# Minibinder substitutions against an ImmA/IrrE family metallo-endopeptidase

A helical tryptophan is the most distinctive residue of this site on an ImmA/IrrE family metallo-endopeptidase from Microbacteriaceae. All structures and binding effects described here are computational predictions, with no experimental measurements behind them.

Target sequence: MWLPDHNLIVIRSGMRAIHDRSTLAHELAHAHLGHRDDRPKHEVMADRTAAEWMIDYDECIHVMRWCPDAHRLATELGVSTRLLRTFLNVHRLAS

Starting binder, 63 residues: MKFVLATKYLDGEIEVDIFSNINSLIKSLRELPVEEVKDVKAAIVAGDMSDEEIREFFIKEFQ

A model of the two together, with the target as the first chain:
């Protein structure tokens, strides 16, 4: 529910909070960056910001050593596969 | 500007945390004990809502 009189952005999540944290971080990134429209570059900027917020580089490297696929890696790191892919691309860890 | 993280736990407890910056909100979000959490809501408040009004809003949102 949006309350425009207070410039309030309420991001609701359902059950399974681990997936919802990544959605919350993405929406918070839009608000943090001042995004008011749906330009494609705003989505990229929001994804990058959220990925950097939610993924620890050293933890990601450690889990990658034994984790065989991206979906499992995202689960182990507690983030969506979208944020993980973004993080891996930004840090040139994707192959 | 206020950054709000509202959490409803599986035992029914509701916690509303209000932060002065986005990094504190994100740190709290990352540290949530996800196995104990039923629902999470977040907000950025640029207007005049008092801390009391913010807490009351989120308590009602979880009802």
């Amino acid at each position: 529910m949006w309350l425009p009189d207070h410039n309030l952005i309420v991001i609701r999540s359902g059950m399974r909070a681990i997936h919802d944290r990544s959605t919350l971080a993405h929406e918070l990134a839009h608000a943090h960056l001042g995004h008011r429209d749906d330009r494609p570059k705003h989505e990229v900027m929001a994804d990058r910001t959220a990925a950097e917020w939610m993924i620890d580089y050293d933890e990601c490297i450690h889990v990658m050593r034994w984790c065989p696929d991206a979906h499992r890696l995202a689960t182990e790191l507690g983030v969506s596969t979208r944020l993980l892919r973004t993080f891996l691309n930004v840090h040139r860890l994707a192959s | 500007m206020k950054f709000v993280l509202a959490t409803k736990y599986l035992d029914g407890e509701i916690e509303v945390d209000i932060f002065s910056n986005i990094n504190s909100l994100i740190k709290s979000l990352r540290e949530l004990p996800v196995e104990e959490v039923k629902d999470v809501k977040a907000a950025i408040v640029a207007g005049d809502m008092s801390d009391e009004e913010i807490r009351e809003f989120f308590i009602k949102e979880f009802q």

Initially, the binder's first helix lies against that tryptophan, target W53, and nearby target R21, L24, L28, H32 and M54. The binder's third strand forms backbone hydrogen bonds with target I9 and I11. Every substitution is in the binder, and each trial is compared with the parent sequence, the best design up to that point.

## Trial 1: I to Q at position 26, D to N at position 39, I to L at position 44

These substitutions give a predicted loss, and the variant cannot be placed reliably. In the parent sequence, binder I26 rests against target W53, while binder I44 meets target A31 and hydrogen-bonds through its backbone to target I9. A polar amide may suit the tryptophan poorly, and leucine branches differently from isoleucine, but their effects cannot be separated.

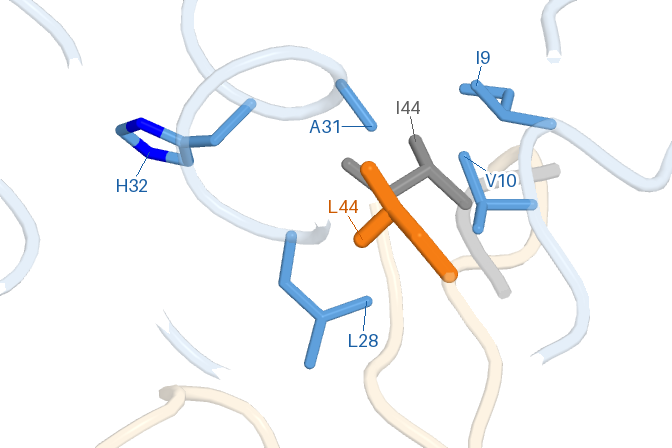
I to L at position 44 near target I9, A31 and H32, with the old side chain gray, the new one orange and target residues blue. Each close-up shows one of several predicted models, with close polar atoms joined by dashes; the text counts only contacts that most of the models share.

## Trial 2: I to Y at position 22, I to L at position 26

The pair is expected to reduce affinity sharply. Both original isoleucines contact target W53, and binder I22 also reaches target H32. No dependable complex emerges. Since both replacements can make nonpolar contacts, shape may matter here as well as hydrophobicity.

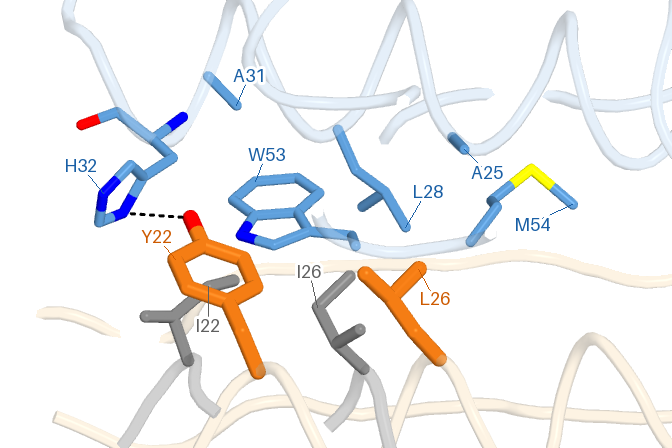
I to Y at position 22 and I to L at position 26, beside target H32 and W53.

## Trial 3: L to Q at position 29, F to W at position 58

This combination is predicted to destabilize the complex, leaving the binding mode uncertain. Binder L29 originally sits among target R21, L24 and M54, and binder F58 touches target V10. Glutamine would put a polar group in largely nonpolar surroundings, while tryptophan needs more room than phenylalanine. Either could be responsible.

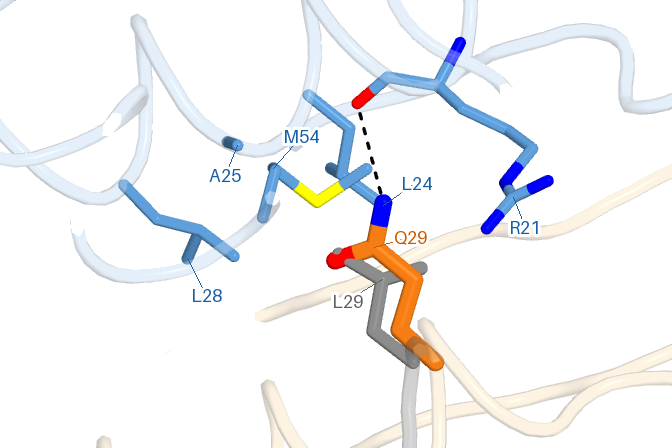
L to Q at position 29, among target R21, L24 and M54.

## Trial 4: D to N at position 39, V to A at position 40, A to G at position 42

The result is a predicted gain, and the variant becomes the parent sequence. Binder position 40 trades contact with target L24 for a backbone hydrogen bond to target S13. Binder G42 keeps the backbone bond to target I11 but gives up contact with target L28, and binder N39 stays peripheral.

Elsewhere, binder L29 gains target A25 and binder A43 loses target L8. Smaller side chains may let the strand settle closer, although no substitution is tested alone.

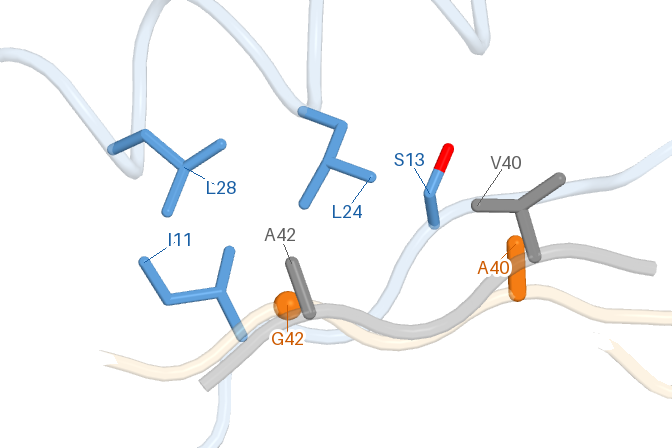
V to A at position 40 and A to G at position 42, with target I11, S13, L24 and L28.

## Trial 5: L to A at position 5, R to L at position 30, I to L at position 44

A large predicted loss follows, with no trustworthy placement. In the parent sequence, binder R30 has a backbone hydrogen bond to target R21, lies against target M54 and forms a salt bridge with target E59. Leucine cannot supply that charge. The variant also reshapes binder position 44, beside target A31 and H32, and shortens binder L5, which only grazes target L24.

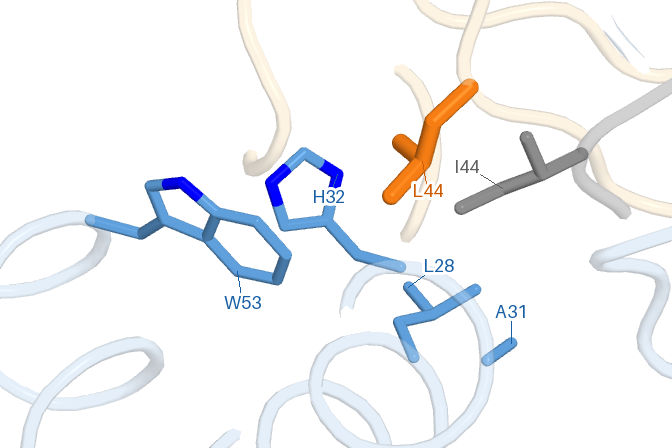
I to L at position 44, near target L28, A31 and H32.

## Trial 6: R to W at position 30, G to V at position 42

Together these are predicted to destabilize the complex severely, and its geometry is unresolved. Tryptophan replaces the flexible, charged side chain that reaches target E59 with a rigid ring system. Valine adds bulk where the binder's backbone pairs with target I11. Lost polar contact and crowding are both plausible causes.

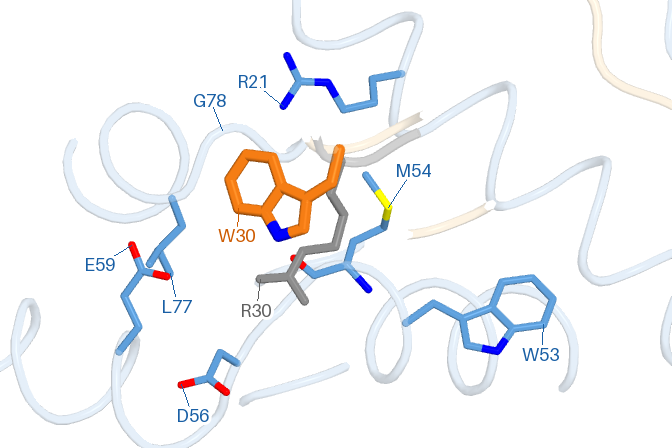
R to W at position 30, with target R21, W53, M54 and E59.

## Trial 7: N to D at position 23, V to L at position 34, A to P at position 46

This set is expected to enhance affinity and is carried forward. Binder V34 contacts target R21, whereas the longer leucine also reaches target A17 and I18. Binder D23 remains at the fringe of target W53. Proline, which lacks a backbone NH, loses position 46's hydrogen bond with target N7 and only brushes target M1.

The binder also repositions. Its V37 moves from target M15 to V10, its A40 loses the bond to target S13, and its K41 leaves the like-charged target R12. Broader nonpolar contact and less repulsion may both contribute.

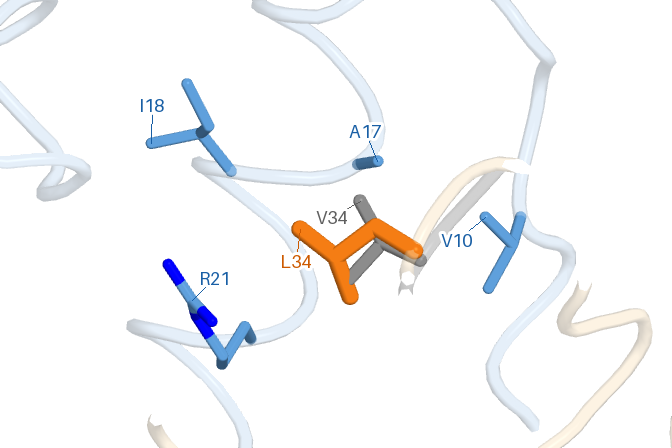
V to L at position 34 beside target A17, I18 and R21, with the old binder overlaid on the new pose.

## Trial 8: V to I at position 37, G to A at position 42, A to G at position 43

Predicted affinity is greatly reduced. Binder position 37 switches from target V10 to I11, binder A42 makes fuller contact with target L24 and L28, and binder G43 has no consistent partner. As the binder moves, its I44 loses target H32. The added methyl at position 42 may displace the strand, or the new glycine may loosen it.

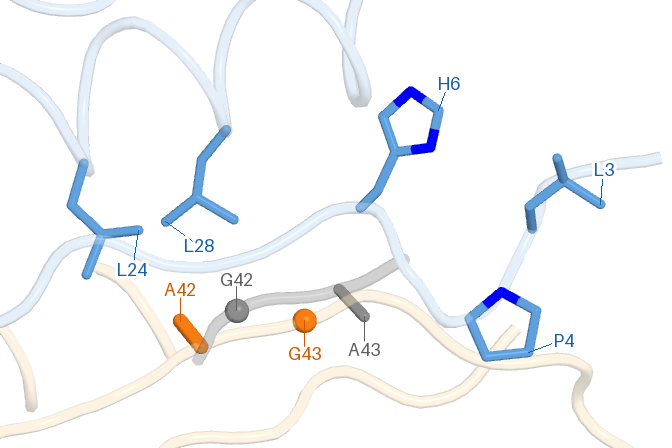
G to A at position 42 and A to G at position 43, near target L3, L24 and L28.

## Trial 9: L to A at position 34, N to R at position 39

The outcome is a predicted loss. Alanine only skims target I18 and R21, and no longer reaches target A17. In an altered orientation, binder R39 meets target M15 and R16, binder L32 gains a backbone bond to target R21, and binder V37 leaves target V10. These additions apparently fail to replace the leucine's coverage, though arginine beside target R16 could carry its own cost.

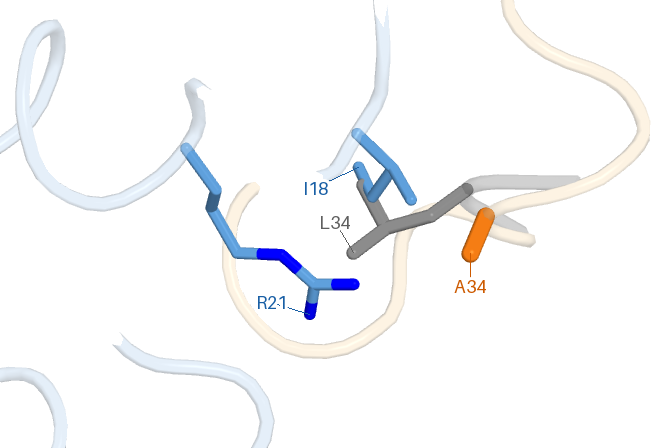
L to A at position 34 beside target I18 and R21, with the old binder overlaid on the new pose.

## Trial 10: I to N at position 26, P to E at position 46

These changes are expected to reduce affinity substantially, and no reliable arrangement is found. Asparagine offers target W53 less nonpolar surface than isoleucine does. Binder P46 has little contact with the target, but glutamate adds charge and removes a constraint on the binder's loop.

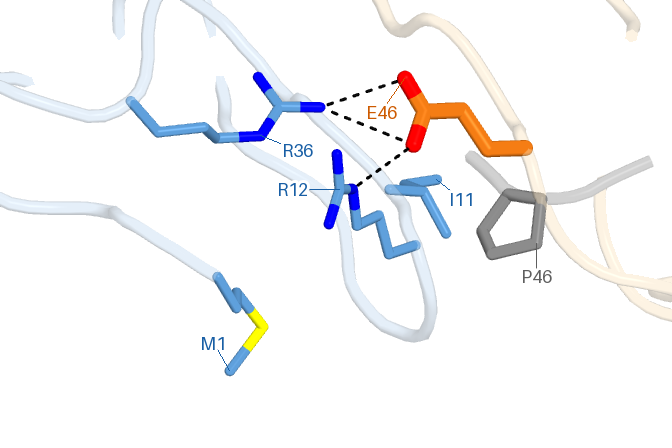
P to E at position 46, with target M1, I11, R12 and R36.

## Trial 11: R to H at position 30, A to S at position 40

Here the predicted loss is large. Histidine retains the backbone bond to target R21 and the contact with target M54, but its side chain hydrogen-bonds to the backbone of target M54, where arginine reaches that of W53. Binder S40 has only glancing contacts. Arginine's length and charge may matter, yet the modest contact changes do not explain the size of the loss.

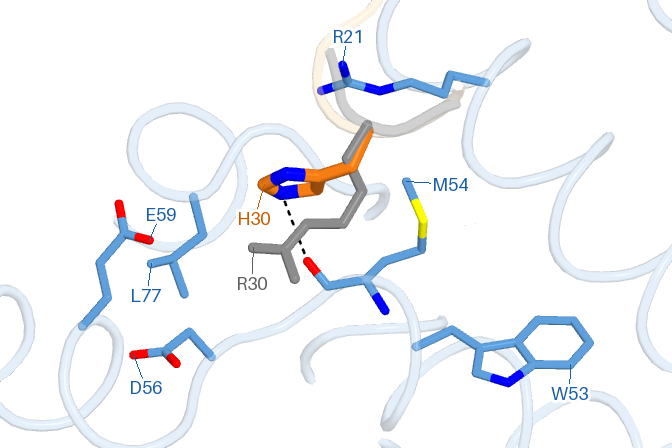
R to H at position 30, beside target R21, W53 and M54.

## Trial 12: I to A at position 26, V to A at position 37

Shortening both side chains is predicted to destabilize the complex. Binder A26 still touches target W53, and binder position 37 exchanges target V10 for I11. Alanine presumably covers less of the tryptophan, so keeping a contact need not preserve its value.

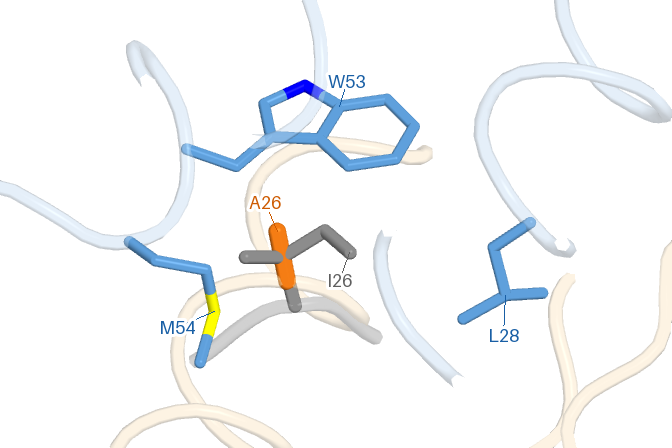
I to A at position 26, next to target W53 and M54.

## Trial 13: L to F at position 29, R to Y at position 30

The two aromatic replacements bring a steep predicted loss and no credible binding mode. Binder L29 fits against target R21, L24 and A25, where a flat ring may be awkward. Tyrosine is unlikely to reproduce binder R30's hydrogen bond to the backbone of target W53.

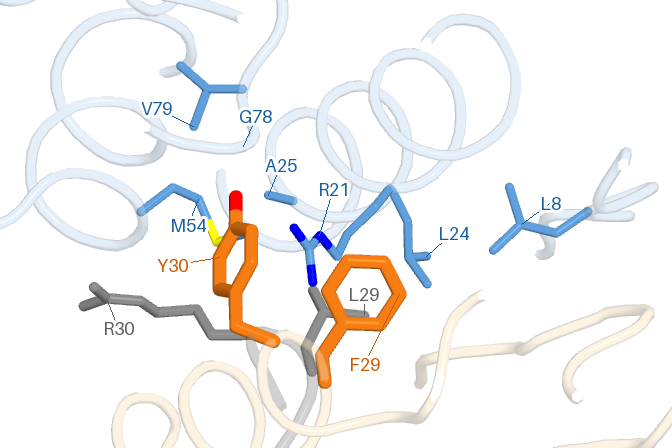
L to F at position 29 and R to Y at position 30 near target R21, L24 and M54, with the variant overlaid on the earlier design's pose.

## Trial 14: I to R at position 22, E to L at position 31

This variant is expected to reduce affinity markedly. Binder R22 keeps contact with target H32 and W53 and adds a hydrogen bond to H32, while binder position 31 stays marginal to target R21. However, binder R30 loses its bond to the backbone of target W53. That loss, or the cost of partly burying a charge, may outweigh the new bond.

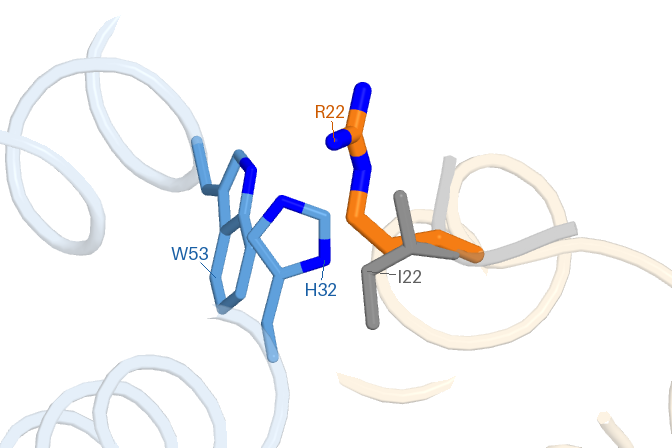
I to R at position 22, beside target H32 and W53.

## Trial 15: L to V at position 10, I to V at position 44

Despite their conservative chemistry, these substitutions give a large predicted loss. Binder V44 only brushes target W2 and A31, whereas isoleucine sits firmly against target A31 and H32. Binder position 10 loses a faint contact with target R12, binder A40 gains target I11, and binder V37 loses target V10. Shorter reach at position 44 is a plausible cause, though it is not isolated.

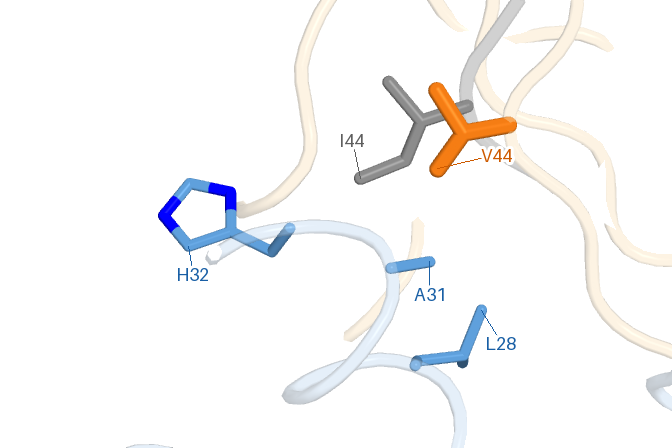
I to V at position 44, near target A31 and H32.

## Trial 16: L to D at position 29, A to M at position 40, M to W at position 49

The three are predicted to destabilize the complex strongly. Binder D29 forms a salt bridge and a backbone bond with target R21 but abandons target L24 and A25. Binder M40 engages target S13, D20 and R21, while binder W49 just reaches target L8.

The binder shifts, gaining contacts that include target L28 and G78, but its I44 leaves target A31 and H32 and its V37 leaves target V10. The new interactions seem a poor exchange for the original nonpolar fit.

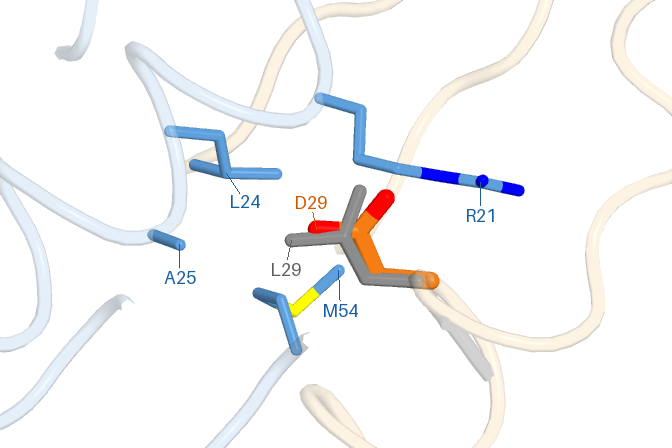
L to D at position 29 near target R21, L24 and A25, with the old binder overlaid on the new pose.

## Trial 17: F to Y at position 3, E to D at position 56

A predicted gain makes this variant the parent sequence. Neither position touches the target consistently before or after, and binder V37 loses contact with target V10. The contacts do not explain the improvement.

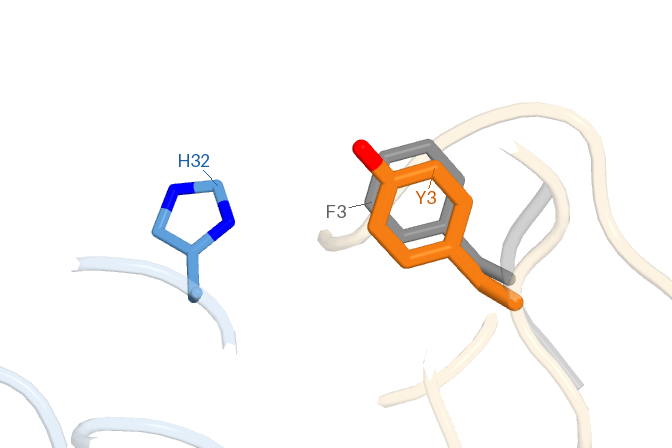
F to Y at position 3, with target H32.

## The final design

The best design combines the substitutions of trials 4, 7 and 17. It has a confidently modelled interface and a large predicted gain over the start.

Final binder: MKYVLATKYLDGEIEVDIFSNIDSLIKSLRELPLEEVKNAKGAIVPGDMSDEEIRDFFIKEFQ

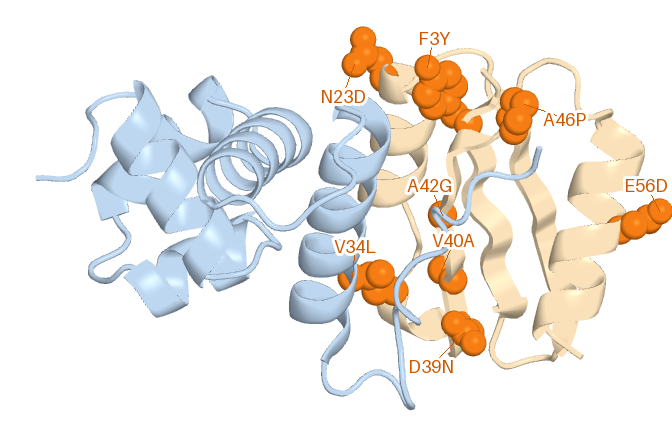
The final complex, with the target pale blue, the binder pale orange and side chains that differ from the start as orange spheres.

## What the target wants from a binder

The predictions favor an aliphatic helix face: binder I22 against target H32 and W53, I26 against W53, L25 against L28, and L29 among target R21, L24, A25 and M54. They favor arginine at binder position 30, which lies against target M54 and hydrogen-bonds to the backbone of target W53. Every variant replacing it has a large predicted loss.

Beyond the helix, the preferred side chains are leucine at binder position 34, spanning target A17, I18 and R21, and isoleucine at position 44, against target A31 and H32. Binder F57 adds contact with target H6. Small residues appear to suit binder positions 40 and 42, although the initial strand pairing is absent from the final interface.

The predictions argue against polar, charged or aromatic replacements at binder positions 22 and 29, and against shortening positions 26, 34 or 44. A new hydrogen bond or salt bridge is not expected to pay for disrupted nonpolar contact. Because every trial combines substitutions, each of these preferences is an inference.